Q: A cysteine sits in a loop of bacterial arsenate reductase (glutaredoxin), at a site rich in arginines and threonines. What does that site want from a 94-residue minibinder?

The target is: MKVTMYGIPNCDTIKKAKKWLSEQNVEFDFHDYRKQGVDSEMITQFCQALGWENVVNKRGTTFRQLSQEQKDGLNEQSAISLLVEQPAMIKRPILLVDGQYHLGFKADQYAAVFA

The starting binder is: MSKEEFIKNLIQGFDDNFMIDDGGNPYYKRISDFVLDAFTKIVAYLKENEKIDLDKMSELFDEIYSFIALYSKEKAKDFLIFKKNVLEELKKIQ

Modelled complex:
Amino acid sequence: MKVTMYGIPNCDTIKKAKKWLSEQNVEFDFHDYRKQGVDSEMITQFCQALGWENVVNKRGTTFRQLSQEQKDGLNEQSAISLLVEQPAMIKRPILLVDGQYHLGFKADQYAAVFA
Amino acid sequence: MSKEEFIKNLIQGFDDNFMIDDGGNPYYKRISDFVLDAFTKIVAYLKENEKIDLDKMSELFDEIYSFIALYSKEKAKDFLIFKKNVLEELKKIQ
Repeated sequence: MKVTMYGIPNCDTIKKAKKWLSEQNVEFDFHDYRKQGVDSEMITQFCQALGWENVVNKRGTTFRQLSQEQKDGLNEQSAISLLVEQPAMIKRPILLVDGQYHLGFKADQYAAVFA
Repeated sequence: MSKEEFIKNLIQGFDDNFMIDDGGNPYYKRISDFVLDAFTKIVAYLKENEKIDLDKMSELFDEIYSFIALYSKEKAKDFLIFKKNVLEELKKIQ
């Protein structure tokens, strides 16, 4: 079973997700958006699997800085471009387990994934 | 560093390190909302003013610090380091 978690390491939700995996003795690789970067292929894969509207993190200062025109004009292609430039707008964590993507962290959600 | 680059770095640092996961706790949700709104006002102040009053910036950061401290002492300590670094850089660019 191959497990990869994507995110930003100092995020509270990421710390909670890592702790849950460690407590369940699940080994995983961590992809740090800031240290390892993101590219359009990666973001496209997230959007295809999860839906671009679900992948966009609208909670945060980065999203608040978008103009109303940018917000109103969001579509899959413009979202991919924005997320490549602004990784803080990618919801986190994203978990890849045996080729399947999962969005966010809740303990019951992860328990179901690894059941 | 340009002011625009400074603001970009400021936003990145905040969103990467100081977003609060309330975990469904209504009290922590209220703290999270206040902190995000207060930080948004700091960004607006920086964008709307050519010369920035460092004492005013320090007061705005201290207000956020007080709310983060209600959530996490460890994050509050990290926020003071963040504040110091931001104010030092702001002093250099104006």

A: All the structures and binding effects here come from prediction, not from laboratory measurement. Each design is built on and compared with the best so far, called the template.

Q: The first design has valine in place of Asp22 and asparagine in place of Gly23, in a binder loop, and glutamate in place of Ala44, in helix 2. None of the old residues steadily touches the target. What is the expected affinity change?

A: An increase, so this becomes the template. Asn23 grazes target Lys106, and binder Lys75 gains a hydrogen bond to the backbone of target Asn10. No single replacement can be credited.

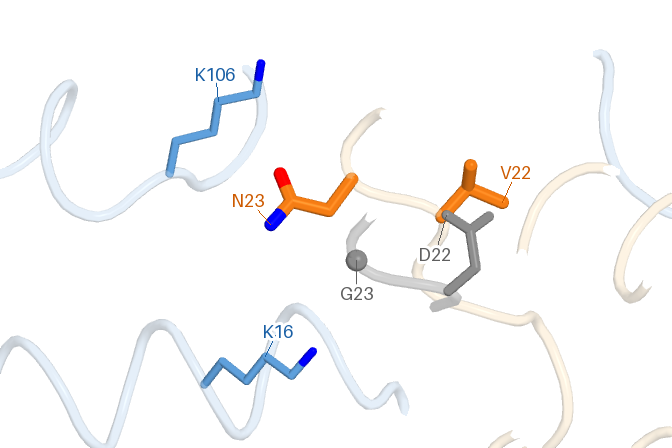
Asparagine in place of Gly23 and valine in place of Asp22, with target Lys16 and Lys106; old side chains are gray, new ones orange and target residues blue. Each close-up shows one of several predicted models, with close polar atoms joined by dashes; only those that persist from model to model count as bonds in the text.

Q: Binder Phe14, in helix 1, brushes target Thr61. Met19, in the loop, brushes target Arg59, Gly60 and Arg92, and Lys29, in helix 2, lies near the like charge of Arg59. Do leucine, glutamine and isoleucine in their respective places give the target a stronger partner?

A: No, a far weaker one is predicted, with no reliable binding position. Losing hydrophobic bulk at 14 and 19 may matter, but the replacements cannot be separated.

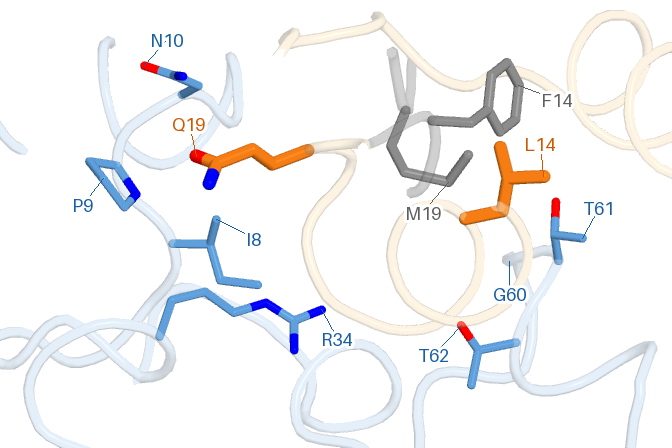
Glutamine in place of Met19 and leucine in place of Phe14, overlaid on the template's pose, with target Gly60, Thr61 and Thr62.

Q: Asp15, in binder helix 1, rests against target Gly60 and hydrogen-bonds to the backbones and side chains of Thr61 and Thr62. Does glutamate in its place weaken or strengthen the grip?

A: It weakens the predicted grip. Glutamate keeps the backbone bonds but loses the bond to the Thr61 side chain, and binder Ile11 leaves target Gln65. The charge is unchanged, so the extra length probably fits less well at the start of this target helix.

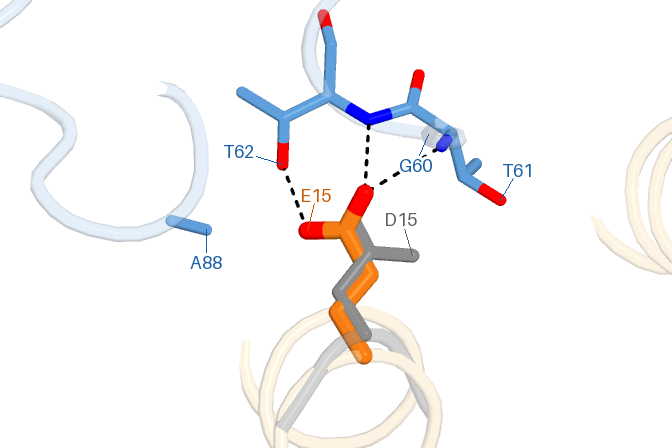
Glutamate in place of Asp15, with target Gly60, Thr61, Thr62 and Ala88.

Q: Gln12, in binder helix 1, lies against target Arg34. What affinity change is expected from tryptophan in its place, with asparagine in place of the threonine-binding Asp15 and isoleucine in place of the loosely engaged Met19?

A: A large decrease, and no dependable docking emerges. Asparagine lacks the negative charge that suits the exposed amides at a helix start, a plausible cause, though either other replacement could contribute.

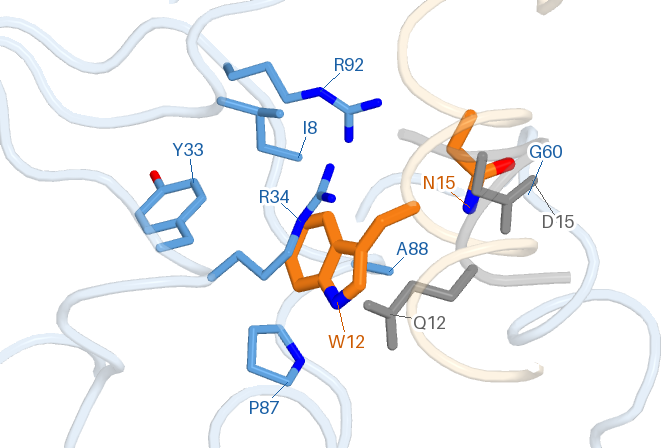
Asparagine in place of Asp15 and tryptophan in place of Gln12, with target Ile8, Arg34, Gly60 and Arg92.

Q: Phe39, in binder helix 2, leans on target Thr61. Does methionine in its place make a stronger partner than the template?

A: Yes, a stronger one by prediction, and it is carried forward. Methionine still meets Thr61, and binder Val43 now reaches target Gln65, although binder Leu36 leaves Thr61 and Arg64, and Thr40 loses its hydrogen bond to target Arg64. The flexible side chain may let the helix settle more comfortably.

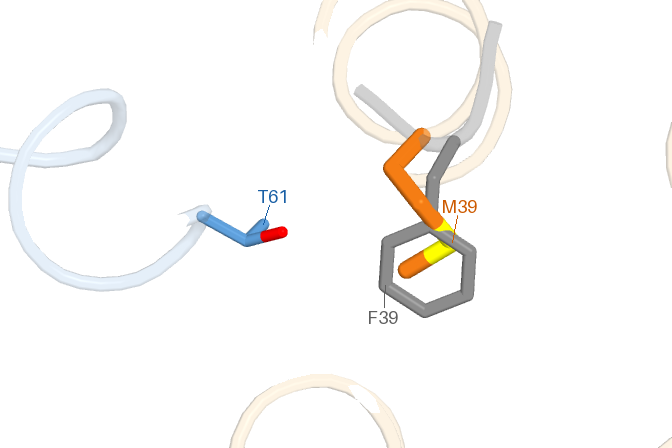
Methionine in place of Phe39, with target Thr61.

Q: Asn17, in binder helix 1, hydrogen-bonds to target Asn10. Does glutamine in its place loosen or tighten the hold?

A: Neither, the modelled hold is essentially unchanged, and the template stays. Glutamine touches Asn10 without that bond. Elsewhere, gains at target Arg92 and Arg64 may offset polar contacts lost at target Asn10, Asp12 and Lys16.

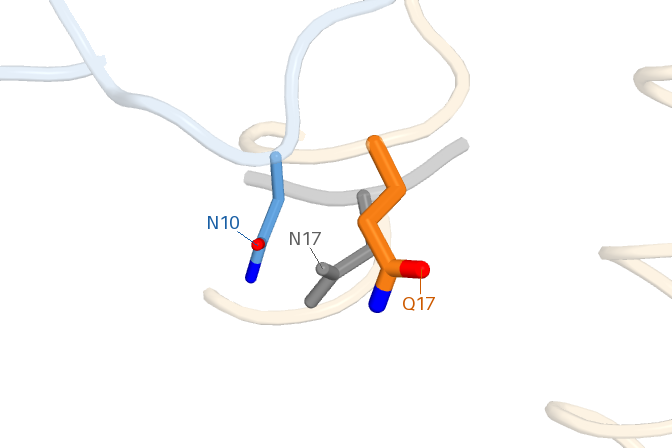
Glutamine in place of Asn17, with target Asn10.

Q: Ser32, in binder helix 2, hydrogen-bonds to target Arg59. How is affinity expected to change with glutamate in its place?

A: It falls sharply. Glutamate forms a salt bridge with Arg59, but binder Asp33 loses its own, and binder Met39 parts from target Thr61. The new acid seems to compete with its neighbor for an arginine that already has a partner.

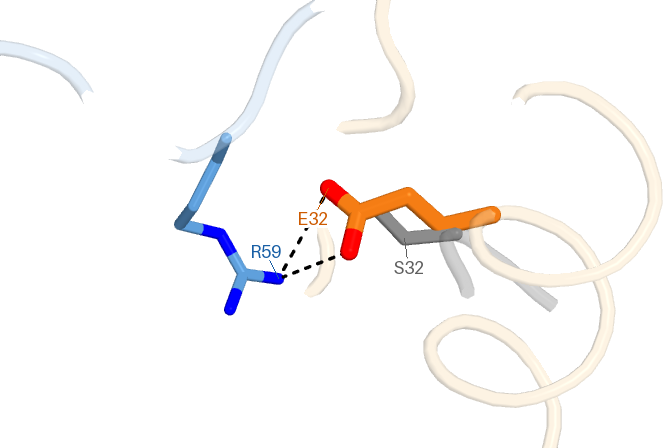
Glutamate in place of Ser32, with target Arg59.

Q: Glu4, in binder helix 1, has no lasting contact with the target. Is the design with serine in its place a stronger partner?

A: No, it is predicted to be equivalent and is not kept. Serine makes no lasting contact either, as suits a position away from the interface.

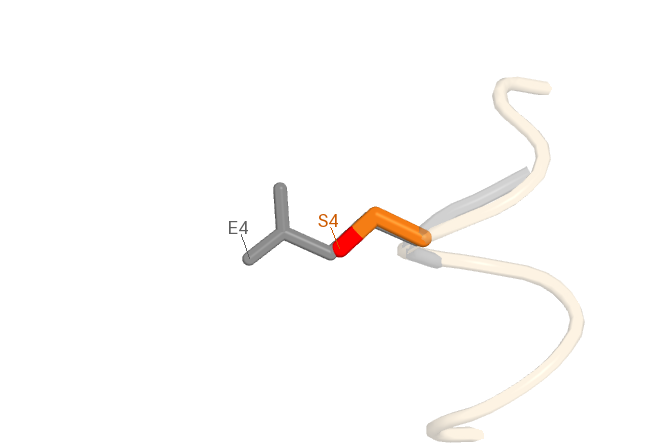
Serine in place of Glu4, with no target residue near enough to draw.

Q: Thr40, in binder helix 2, now only skims target Arg64 and Gln65. Does aspartate in its place weaken or strengthen the grip?

A: It strengthens the computed grip, giving a new template. Aspartate forms a salt bridge with Arg64, and binder Leu36 returns to that arginine. Turning a marginal contact into a charge pair probably outweighs the losses: binder Ile11 leaves Gln65, and Asp15 gives up its bond to the side chain of target Thr61.

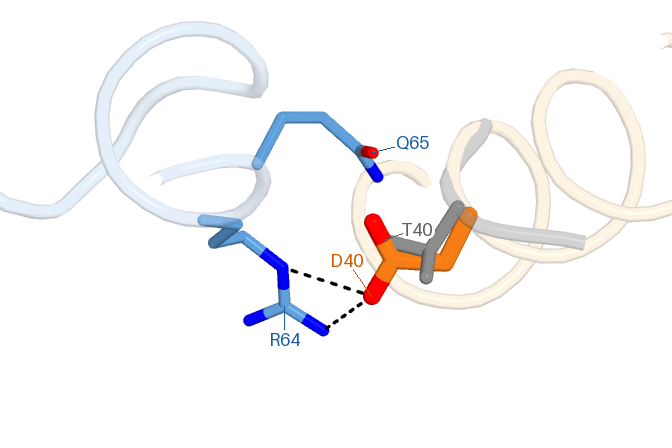
Aspartate in place of Thr40, with target Arg64 and Gln65.

Q: Binder Asp15 still bonds to the backbones of target Thr61 and Thr62. What is the expected affinity change with lysine in its place?

A: A large decrease, with no trustworthy placement of the binder. A long, positive side chain cannot accept hydrogen bonds from those amides. Since glutamate also fares worse, both charge and length seem to matter.

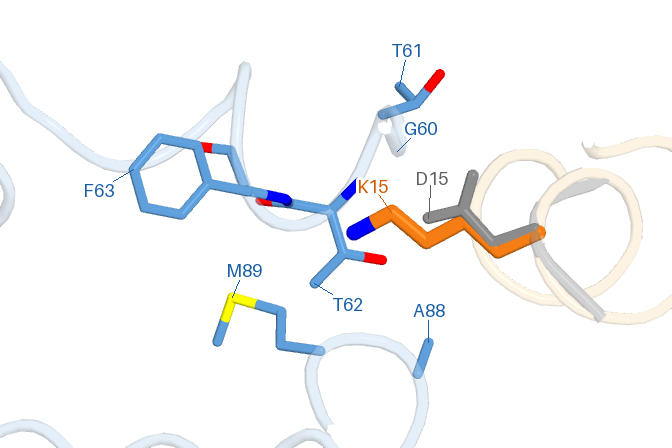
Lysine in place of Asp15, overlaid on the template's pose, with target Gly60, Thr61 and Thr62.

Q: In binder helix 2, Asp37 pairs with target Arg64 and Met39 touches target Thr61; in helix 3, Tyr71 hydrogen-bonds to target Asp12. Do tyrosine in place of Asp37, aspartate in place of Met39 and asparagine in place of Tyr71 make a stronger partner?

A: No, a much weaker one is predicted, and its position on the target is uncertain. Removing a salt bridge, putting charge into a nonpolar contact and shortening the reach to Asp12 could each be responsible.

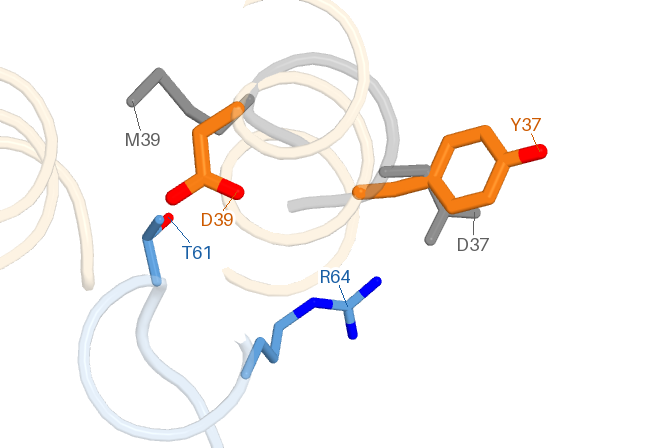
Tyrosine in place of Asp37 and aspartate in place of Met39, overlaid on the template's pose, with target Thr61 and Arg64.

Q: Does aspartate in place of binder Ser32, the hydrogen-bond partner of target Arg59, loosen or tighten the hold?

A: It greatly loosens the predicted hold. A salt bridge to Arg59 forms, but the binder shifts: its Asp21 loses close contact with target Thr13, as do its Tyr71 and Lys75 with target Asp12. Both acids fare badly here, suggesting that extra negative charge beside binder Asp33 disturbs the fit.

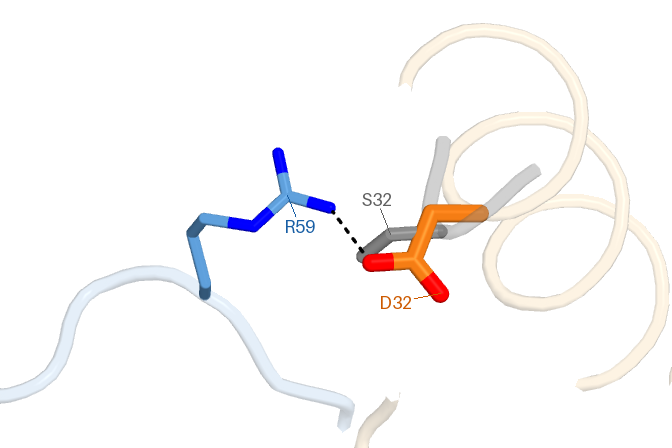
Aspartate in place of Ser32, with target Arg59.

Q: Binder Gln12 touches target Arg34, Met19 hovers around target Arg59 and Arg92, and Asp37 pairs with target Arg64. What affinity change is expected with methionine, histidine and glutamate in their respective places?

A: A decrease. Methionine keeps the Arg34 contact and histidine bonds to the Arg59 backbone, but glutamate only grazes Arg64, and binder Asp21 loses its salt bridge to target Lys16. The lost charge pairs may explain it, though no replacement is isolated.

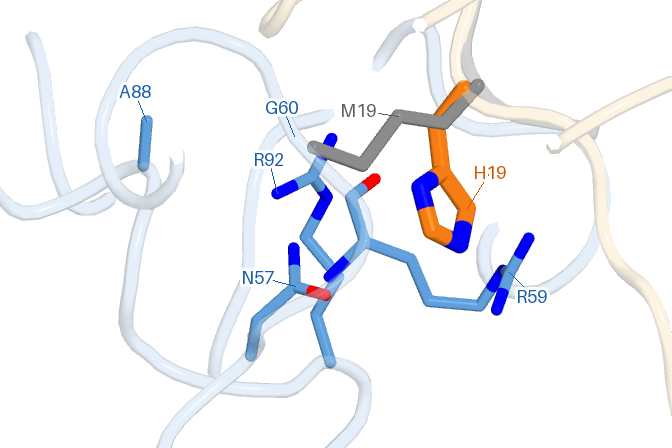
Histidine in place of Met19, with target Asn57, Arg59, Gly60, Ala88 and Arg92.

Q: Binder Met19 makes only glancing contact with target Asn57, Arg59, Gly60, Ala88 and Arg92. Does tryptophan in its place give the target a stronger partner?

A: No, an equivalent one by prediction, so methionine stays. The ring lies against target Cys11, Asn57 and Arg92 and hydrogen-bonds to Asn57. However, salt bridges to target Lys16 and Asp12 disappear, which may cancel the benefit of filling that space.

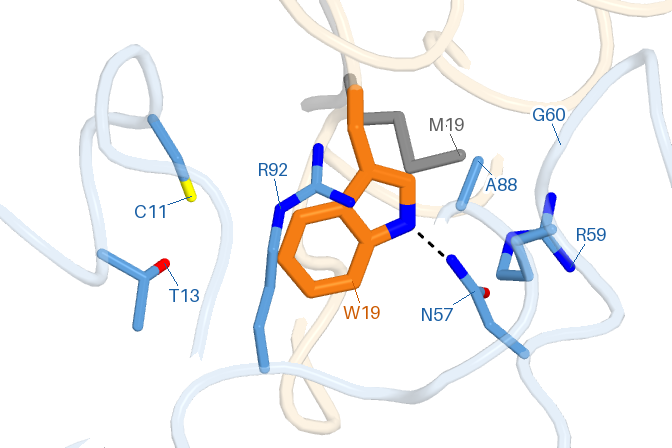
Tryptophan in place of Met19, with target Cys11, Asn57, Arg59 and Arg92.

Q: Does aspartate in place of binder Gln12, which rests on target Arg34, weaken or strengthen the grip?

A: Neither, the computed grip is about the same, and the template stands. Aspartate keeps the contact and adds a salt bridge to Arg34. Binder Asp16 already pairs with that arginine, so another acid may add little.

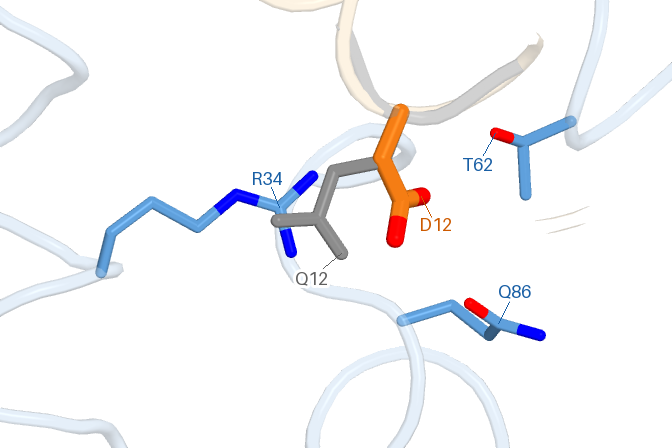
Aspartate in place of Gln12, with target Arg34, Thr62 and Gln86.

Q: Tyr65, in binder helix 3, has no regular target contact. What is the expected affinity change with lysine in its place?

A: None to speak of, and it is not adopted. Lysine also stays clear of the target. Binder Met19 settles against target Asn57, without evident benefit.

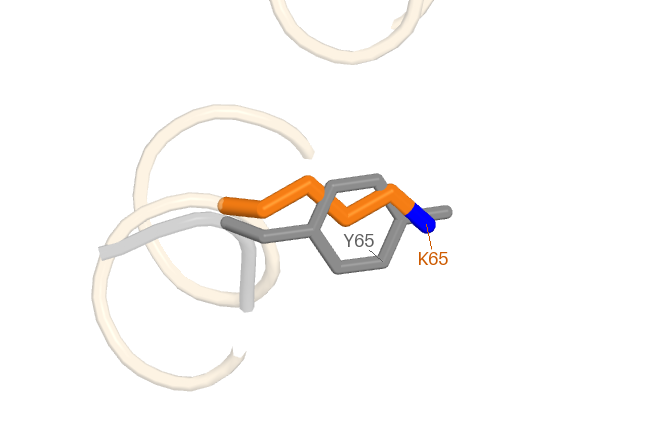
Lysine in place of Tyr65, with no target residue near enough to draw.

Q: Which design is best overall?

A: The one carrying Val22, Asn23, Met39, Asp40 and Glu44. It is predicted to bind far better than the start, with a confidently modelled interface.

Its sequence is: MSKEEFIKNLIQGFDDNFMIDVNGNPYYKRISDFVLDAMDKIVEYLKENEKIDLDKMSELFDEIYSFIALYSKEKAKDFLIFKKNVLEELKKIQ

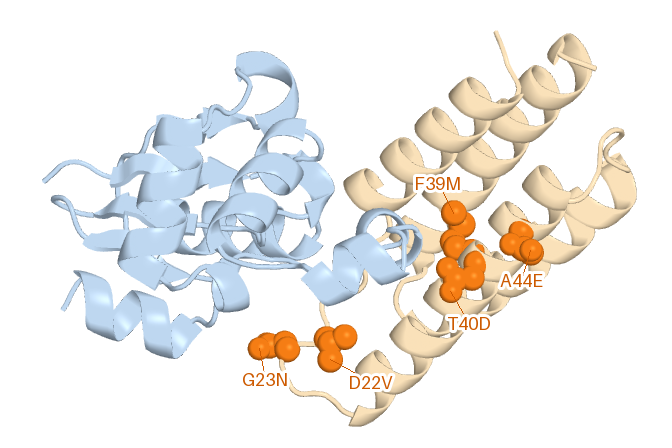
The final complex, with the target pale blue, the binder pale orange and side chains that differ from the start as orange spheres.

Q: So what does this target want from a binder?

A: The predictions favor a short acid at binder position 15, bonded to the backbones of target Thr61 and Thr62. Along helix 2, they favor flexible, nonpolar methionine over phenylalanine at 39, against Thr61, and aspartate at 40, joining Asp37 at target Arg64. At 32 they favor small, neutral serine, leaving binder Asp33 to pair with target Arg59.

The favored design also pairs its Asp16 with target Arg34, its Asp21 with target Lys16, and its Tyr71 and Lys75 with target Asp12, though none of these is varied alone. Binder positions 4, 12, 17, 19 and 65 each tolerate the single replacement tried, without gain.

The predictions argue against lengthening Asp15 or reversing its charge, and against an acid at 32. Even on this arginine-rich surface, a new salt bridge can raise, lower or leave unchanged the predicted affinity, so each needs judging by what happens to the contacts around it.